Researcher: How does a binder grip a surface where greasy side chains and strand backbone lie among lysines and arginines? That is the problem this site on a Dyadobacter Arm DNA-binding domain-containing protein poses for a 79-residue minibinder.

The target: MSLTTKFILAIKDKEDNAEHPIMLRIIIDRKNQLVSTKKASKQEYWLNKEQQVARSHPKHKEINLLLRTIVSELDFLVISEGKKGKRPTFDEIKALVRNLTGGNSEPERKSLYNLFEDLLLNSLS

The starting binder: MSPFEQLLQNILDTAEDQKDPEFIKEVRKRLKKLYKKGKKLKSKKDSKRLHSAVYKAYKAWAGGTKESFIKDLDKIINQ

This is the structural model for those sequences.
């Protein structure tokens, strides 16, 4: 059983100068799904090995912070579900990304806060 | 690498990361045909149409099946 994720630049348009969506590719076992980060980049800025946009991208700080945050929150979700004897589902991962990219952080903060409290109450070691 | 070539590479990477050797073989065979088909197109409009079709197949593969994806690629190749 495996769960892997990777950011990809979804080359939607053939034009060389087009902005392409940055998407999270989720593979669970033998199936894949995609969810949008709501960020985009020209192909020339995308650093696939580094999993981020180059410093030359005008919004590199904003984009790269979001990508790192998604990875961190996903790691936390994996740990949290693992303590329940479960693994994240496609829908849970997609919801996580959509909450982080929805533009309103209050619902996302409440959800993260509740999870943190649950971990404290259930894990005193 | 051109946008179309990168699209084909994204598809190949996704197939390889699923670690199914027979499926990877079948995908590589079709990507080679798609690459050749793209090289033969003279019209910018036809090249964009091919790219869009392959992209739509890749997007539909997300949440779909390996078998359906192979059928989608074959349909595009045989158009």
């Amino acid at each position: 059983m495996s769960l892997t994720t990777k950011f990809i630049l979804a080359i939607k348009d053939k034009e060389d100068n087009a902005e392409h969506p940055i998407m999270l590719r989720i593979i669970i076992d033998r199936k894949n799904q995609l969810v949008s980060t709501k960020k985009a980049s020209k192909q020339e800025y995308w650093l696939n090995k580094e999993q981020q946009v180059a410093r030359s991208h005008p919004k590199h700080k904003e984009i790269n912070l979001l990508l790192r945050t998604i990875v961190s929150e996903l790691d936390f979700l994996v740990i949290s579900e693992g303590k329940k004897g479960k693994r994240p589902t496609f829908d849970e991962i997609k919801a996580l990304v959509r909450n982080l990219t929805g533009g309103n952080s209050e619902p996302e903060r409440k959800s993260l806060y509740n999870l943190f409290e649950d971990l404290l109450l259930n894990s005193l070691s | 690498m051109s946008p179309f070539e990168q699209l084909l590479q994204n598809i190949l990477d996704t197939a390889e990361d699923q670690k199914d050797p027979e499926f990877i073989k079948e995908v590589r065979k079709r990507l080679k045909k798609l690459y050749k088909k793209g090289k033969k197109l003279k019209s910018k409009k036809d090249s964009k149409r091919l790219h869009s079709a392959v992209y739509k197949a890749y997007k539909a593969w997300a949440g779909g099946t390996k078998e359906s994806f192979i059928k989608d690629l074959d349909k595009i190749i045989n158009q």

Modeller: Every structure and binding change here is computed, not measured in a lab. Each trial makes substitutions in the binder and is compared with the best design so far.

Researcher: Binder Pro3 rests on target Lys14 and Asp16, and Gln18 on target Ile27 and Arg30. Any binding benefit from p.Pro3Ile with p.Gln18His?

Modeller: None; they are a large predicted liability. Both new side chains find additional contacts, but binder Met1 loses its backbone hydrogen bond to target Gln43, which may contribute.

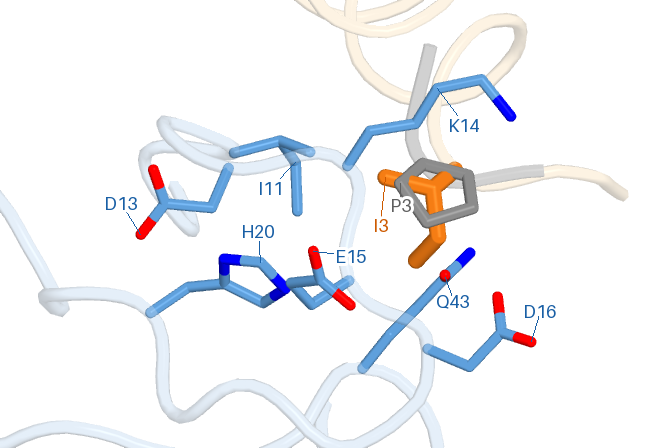
Binder p.Pro3Ile, old side chain gray and new orange, near target Ile11, Lys14 and Gln43 in blue. Throughout, dashed lines are the polar contacts of just the one model drawn; the discussion ignores those that don't recur across predictions.

Researcher: Binder Met1 bonds to target Gln43, and Tyr55 lies along target Ala10, Ile11 and Lys12. Can p.Met1Asp with p.Tyr55Gln out-bind the start?

Modeller: No, it is predicted to fall far short. No reliable binding arrangement emerges, so lost aromatic packing is only a possible cause.

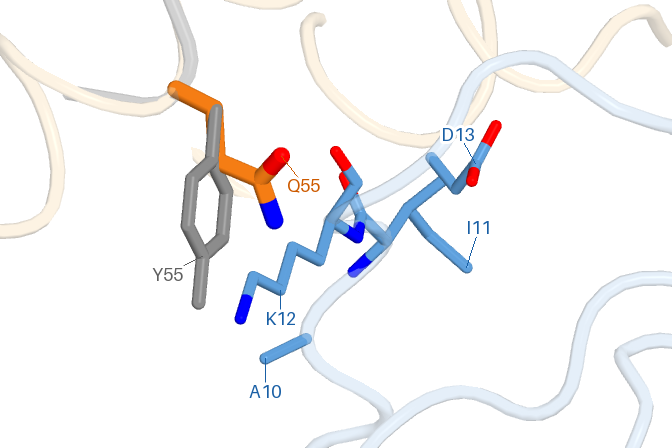
p.Tyr55Gln, laid onto the earlier pose, beside target Ala10, Ile11 and Lys12.

Researcher: Binder Gln6 touches target Ile11, and Lys66 sits near target Arg30. Should p.Gln6Phe with p.Lys66Gln be avoided?

Modeller: No, the pair boosts predicted binding and is kept. From helix 1, Phe6 spreads over target Leu9, Ile11, Gln43, Trp46 and Asn48, while Gln66 removes a positive charge beside the arginine. Either packing or reduced repulsion could be responsible.

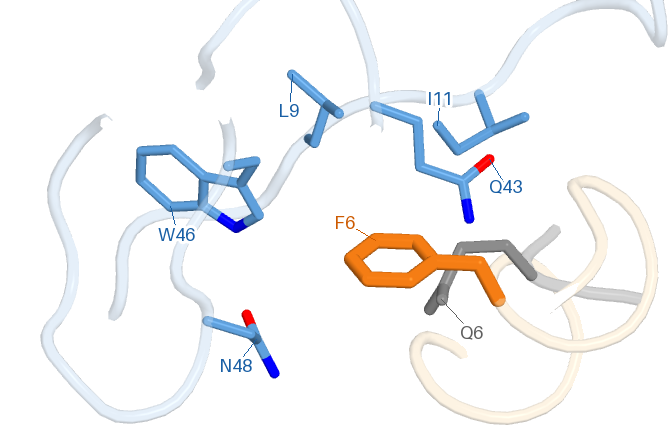
p.Gln6Phe among target Leu9, Ile11 and Trp46.

Researcher: Binder Phe6 covers that patch, and Asp17 forms a salt bridge with target Arg25. Is binding worse or better with p.Phe6Met and p.Asp17Met?

Modeller: Far worse, as modelled. Met6 reaches only target Ile11 and Gln43. Met17 packs widely but cannot form the bridge, and binder Thr14 loses its hydrogen bond to the same arginine. Removing an acid from these basic surroundings may be costly.

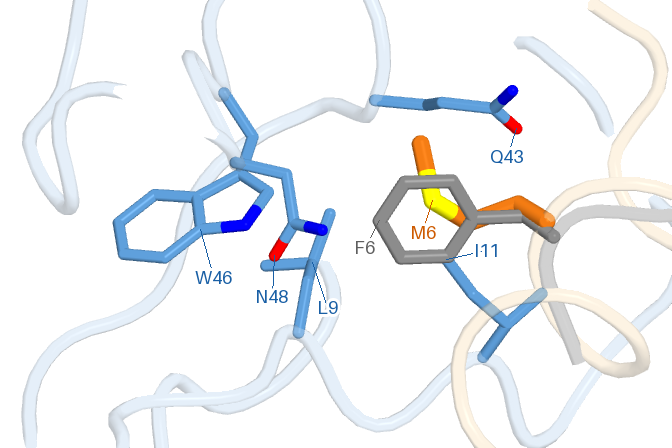
p.Phe6Met near target Ile11, Gln43 and Trp46.

Researcher: Binder Leu7 grazes target Ile11, and Tyr58 leans on target Ile8. Any benefit from p.Leu7Phe with p.Tyr58Asn?

Modeller: None; predicted binding drops sharply. Phe7 gains nothing and Asn58 has no lasting contact. Binder helix 3 also loses contacts with target Lys14 and Glu15, suggesting it sits less well.

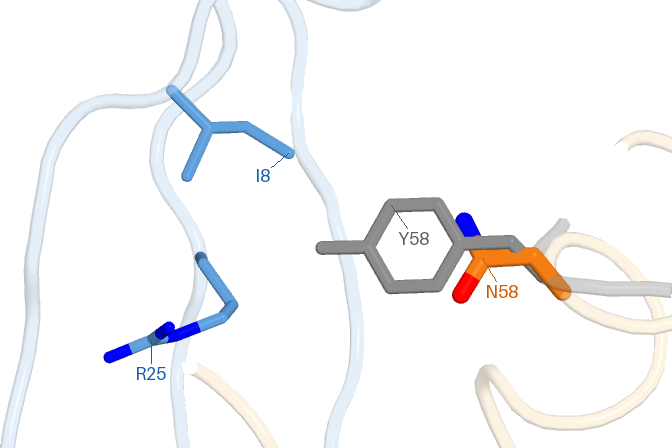
p.Tyr58Asn near target Ile8 and Arg25.

Researcher: Binder Gln9 has no stable partner, while Ser47 touches target Lys14. Can p.Gln9Phe with p.Ser47Asp out-bind the best design so far?

Modeller: Yes, it is predicted to, and both carry forward. Asp47 forms a salt bridge with target Lys14, and binder Asp13 gains one with target Arg25. Phe9 only brushes target Asn48, so charge pairing seems the likelier reason, though it isn't isolated.

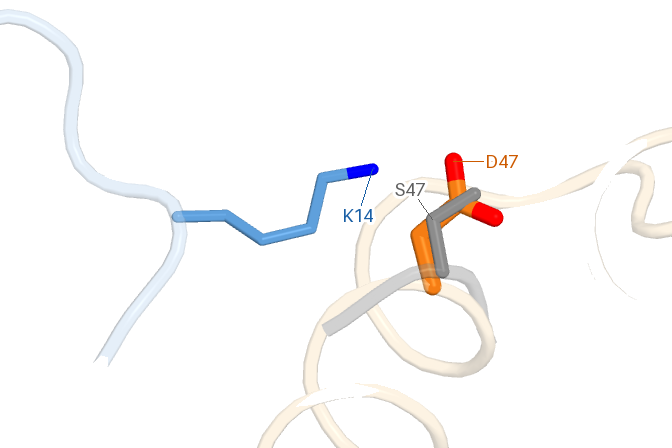
p.Ser47Asp beside target Lys14.

Researcher: Binder Phe4 skims target Lys14, and loop residue Ala62 meets target Gln33 and Leu34. Should p.Phe4Tyr with p.Ala62Arg be avoided?

Modeller: Yes, modelled binding drops steeply. Both positions keep their contacts, but binder Gly63 loses its backbone hydrogen bond to target Asn32, and binder Asp47 its bridge. Arginine may unsettle the loop.

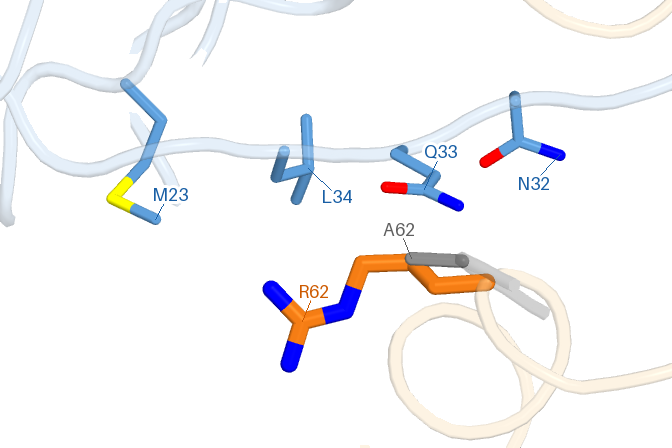
p.Ala62Arg beside target Asn32, Gln33 and Leu34.

Researcher: Binder Asn10 hydrogen-bonds to the backbone of target Leu9, and Gly64 has no regular contact. Is binding worse or better with p.Asn10Phe and p.Gly64Asn?

Modeller: Much worse, by prediction. Phe10 meets target Ile8, Leu9 and Asn48, while Asn64 stays unengaged. Binder Phe6 loses target Leu9 and Asn48, so the rings may crowd each other, and binder Asp47's bridge goes too.

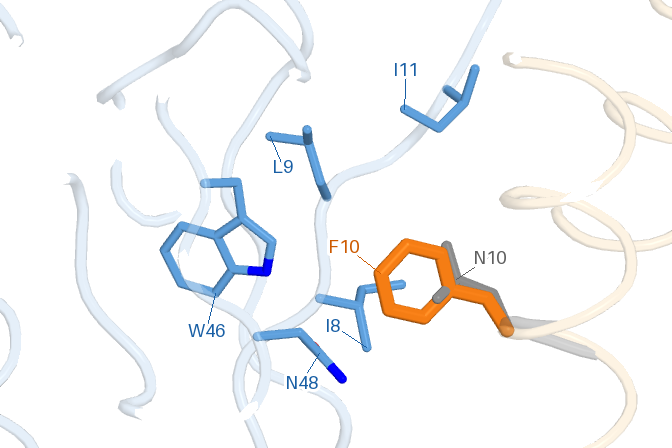
p.Asn10Phe near target Ile8, Leu9 and Asn48.

Researcher: Binder Phe6 covers the patch around target Trp46, and Thr14 hydrogen-bonds to target Arg25. Any benefit from p.Phe6Leu with p.Thr14Glu?

Modeller: None; the computed loss is large. Leu6 keeps only target Ile11 and Gln43, Glu14 bonds to target Asn32 instead, and binder Asp47's bridge disappears. Threonine's shape may suit position 14 better.

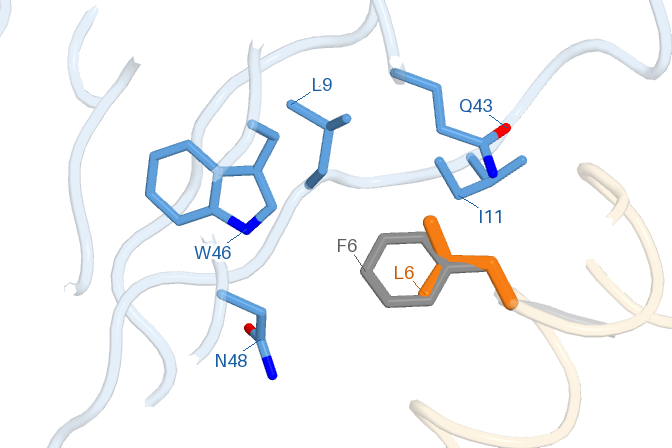
p.Phe6Leu near target Ile11, Gln43 and Trp46.

Researcher: Binder Tyr58 contacts target Ile8, and Lys59 scarcely reaches target Met23 and Leu34. Can p.Tyr58Met with p.Lys59Met out-bind the best design so far?

Modeller: Yes, in the predictions, and both are kept. Met58 makes no lasting contact, but Met59 settles against target Met23 and Leu34. A nonpolar chain plausibly suits those greasy strand residues better than lysine, though either substitution may contribute.

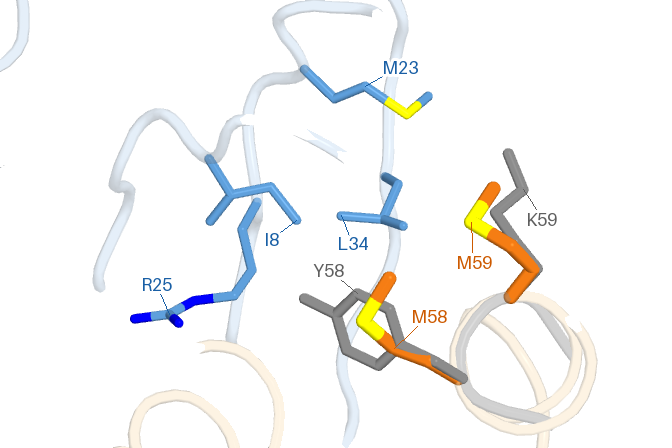
p.Lys59Met and p.Tyr58Met near target Ile8, Met23 and Leu34.

Researcher: Binder Gln18 touches target Ile27 and Arg30, and His51 hydrogen-bonds to the backbone of target Ile11. Should p.Gln18Met with p.His51Phe be avoided?

Modeller: Not necessarily; the pair is predicted to be neutral, and isn't kept. Met18 lies along target Arg30 to Asn32, and Phe51 along target Ile11 to Lys14. Extra packing may offset the lost bond.

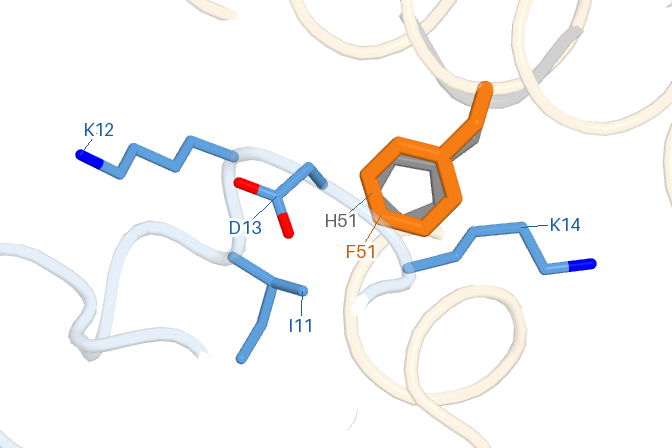
p.His51Phe beside target Ile11 to Lys14.

Researcher: Binder Phe6 still covers its patch, and Gln18 meets target Ile27 and Arg30. Is binding worse or better with p.Phe6Gln and p.Gln18Met?

Modeller: Neither; predicted binding is about unchanged, so the design stands. Gln6 touches only target Ile11, while Met18 adds target Lys31 and Asn32. Either methionine compensates, or the ring matters less than its contacts suggest.

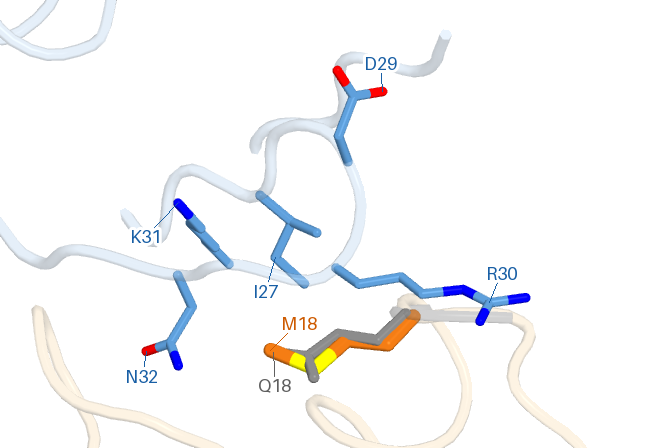
p.Gln18Met near target Ile27, Arg30, Lys31 and Asn32.

Researcher: Binder Asn10 bonds to target Leu9, and Tyr55 lines target Ala10 to Lys12. Any benefit from p.Asn10Leu with p.Tyr55Phe?

Modeller: No predicted benefit or harm, and neither is adopted. Leu10 trades the bond for packing against target Ile8, and binder Phe6 loses some contacts. Phe55 retains tyrosine's partners, suggesting the hydroxyl is dispensable.

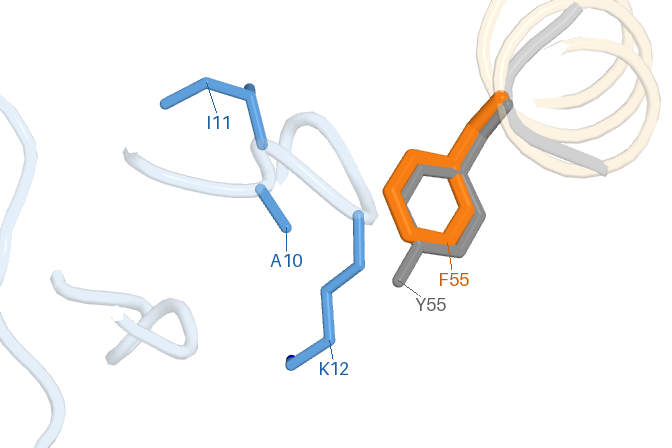
p.Tyr55Phe beside target Ala10, Ile11 and Lys12.

Researcher: Binder Phe4 grazes target Lys14, and Thr14 meets target Arg25 and Asn32. Can p.Phe4His with p.Thr14Asp out-bind the best design so far?

Modeller: No, its computed binding falls far short. His4 stays peripheral. Asp14 forms a salt bridge with target Arg25, but binder Asp13 loses its own, so neighbouring acids may compete for one arginine.

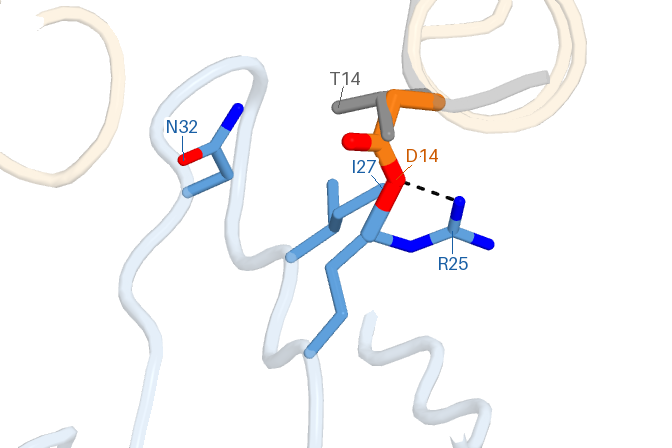
p.Thr14Asp near target Arg25, Ile27 and Asn32.

Researcher: Binder Asp17 pairs with target Arg25, and Gln18 rests on target Ile27 and Arg30. Should p.Asp17Glu with p.Gln18Ala be avoided?

Modeller: Not necessarily; the prediction is neutral, and the design stays as it is. Glu17 exchanges the bridge for a hydrogen bond to target Thr4, and Ala18 hardly reaches target Arg30. The retained charge and new bond may cover the losses.

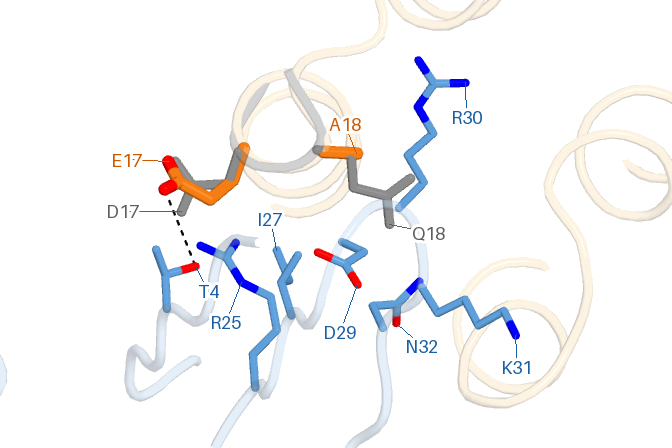
p.Asp17Glu and p.Gln18Ala near target Thr4, Arg25, Ile27 and Arg30.

Researcher: Binder Phe4 brushes target Lys14, and Phe6 occupies the patch around target Trp46. Is binding worse or better with p.Phe4Lys and p.Phe6Thr?

Modeller: Worse, as modelled. Thr6 touches target Ile11 and hydrogen-bonds to target Gln43, while Lys4 brings positive charge near target Lys14. Repulsion may contribute, as may reduced packing.

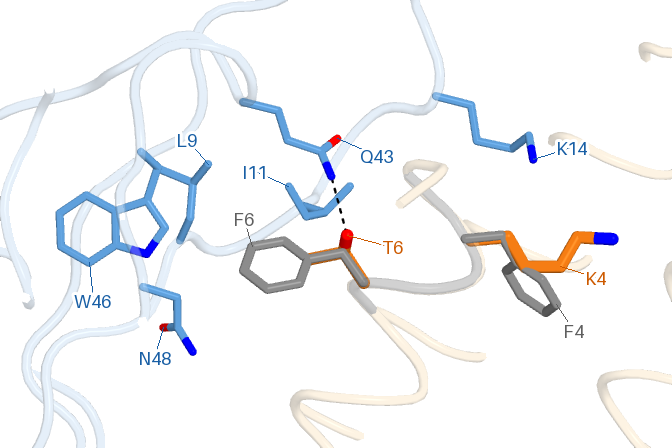
p.Phe6Thr and p.Phe4Lys near target Ile11, Lys14 and Gln43.

Researcher: Binder Asp13 bridges target Lys6 and Arg25, and binder Asp17 shares that arginine. Any benefit from p.Asp13Trp with p.Asp17His?

Modeller: None; they are a severe predicted liability. The binder shifts, with Trp13 meeting another surface around target Glu73 and Leu100, and His17 bonding to target Glu108. The acids probably help hold the original placement.

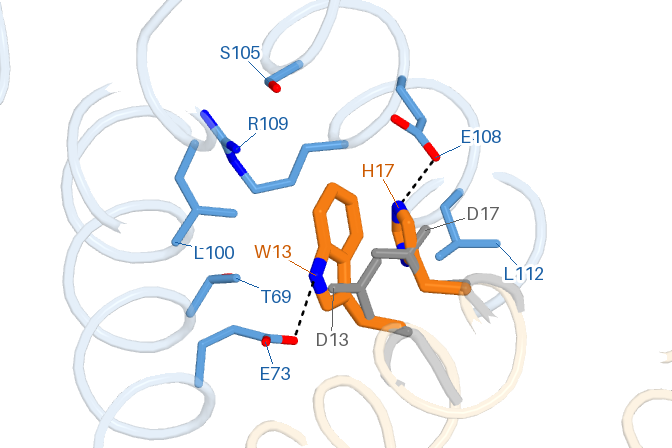
p.Asp13Trp and p.Asp17His, with the old binder laid onto the new pose, near target Glu73, Leu100 and Glu108.

Researcher: Which design is best overall?

Modeller: The one carrying p.Gln6Phe, p.Gln9Phe, p.Ser47Asp, p.Tyr58Met, p.Lys59Met and p.Lys66Gln. It is predicted to bind far better than the start, with a confidently modelled interface.

Its sequence: MSPFEFLLFNILDTAEDQKDPEFIKEVRKRLKKLYKKGKKLKSKKDDKRLHSAVYKAMMAWAGGTQESFIKDLDKIINQ

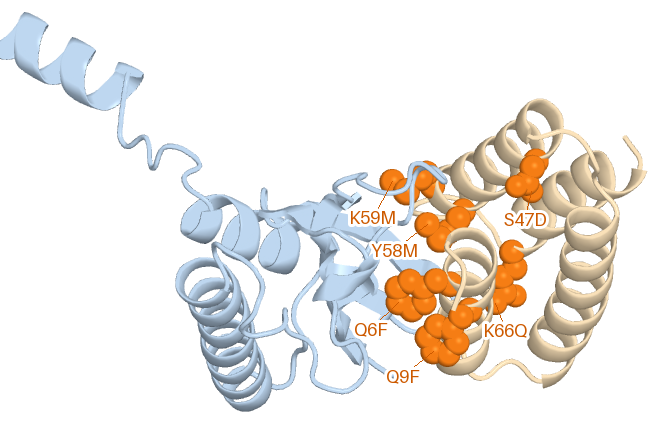
The final complex, target pale blue and binder pale orange, with side chains that differ from the start as orange spheres.

Researcher: What does this target want from a binder?

Modeller: The predictions favor acids facing its basic residues: binder Asp13 and Asp17 at target Arg25, Asp20 at target Arg30, and Asp47 at target Lys14. They also favor nonpolar packing, with an aromatic ring at binder position 55 along target Ala10 to Lys12, and methionine at 59 against target Met23 and Leu34. Binder Phe6 packs broadly, though glutamine ties when paired with Met18. Binder Thr14 and the compact Ala62–Gly63 loop supply hydrogen bonds that seem worth keeping, while positions 18 and 51 tolerate some change.

They disfavor acids at binder position 14, removing the acids at 13 and 17, phenylalanine at 10, arginine at 62, and positive charge near target Lys14 or Arg30. Because the substitutions come in pairs, each single-position preference remains an inference.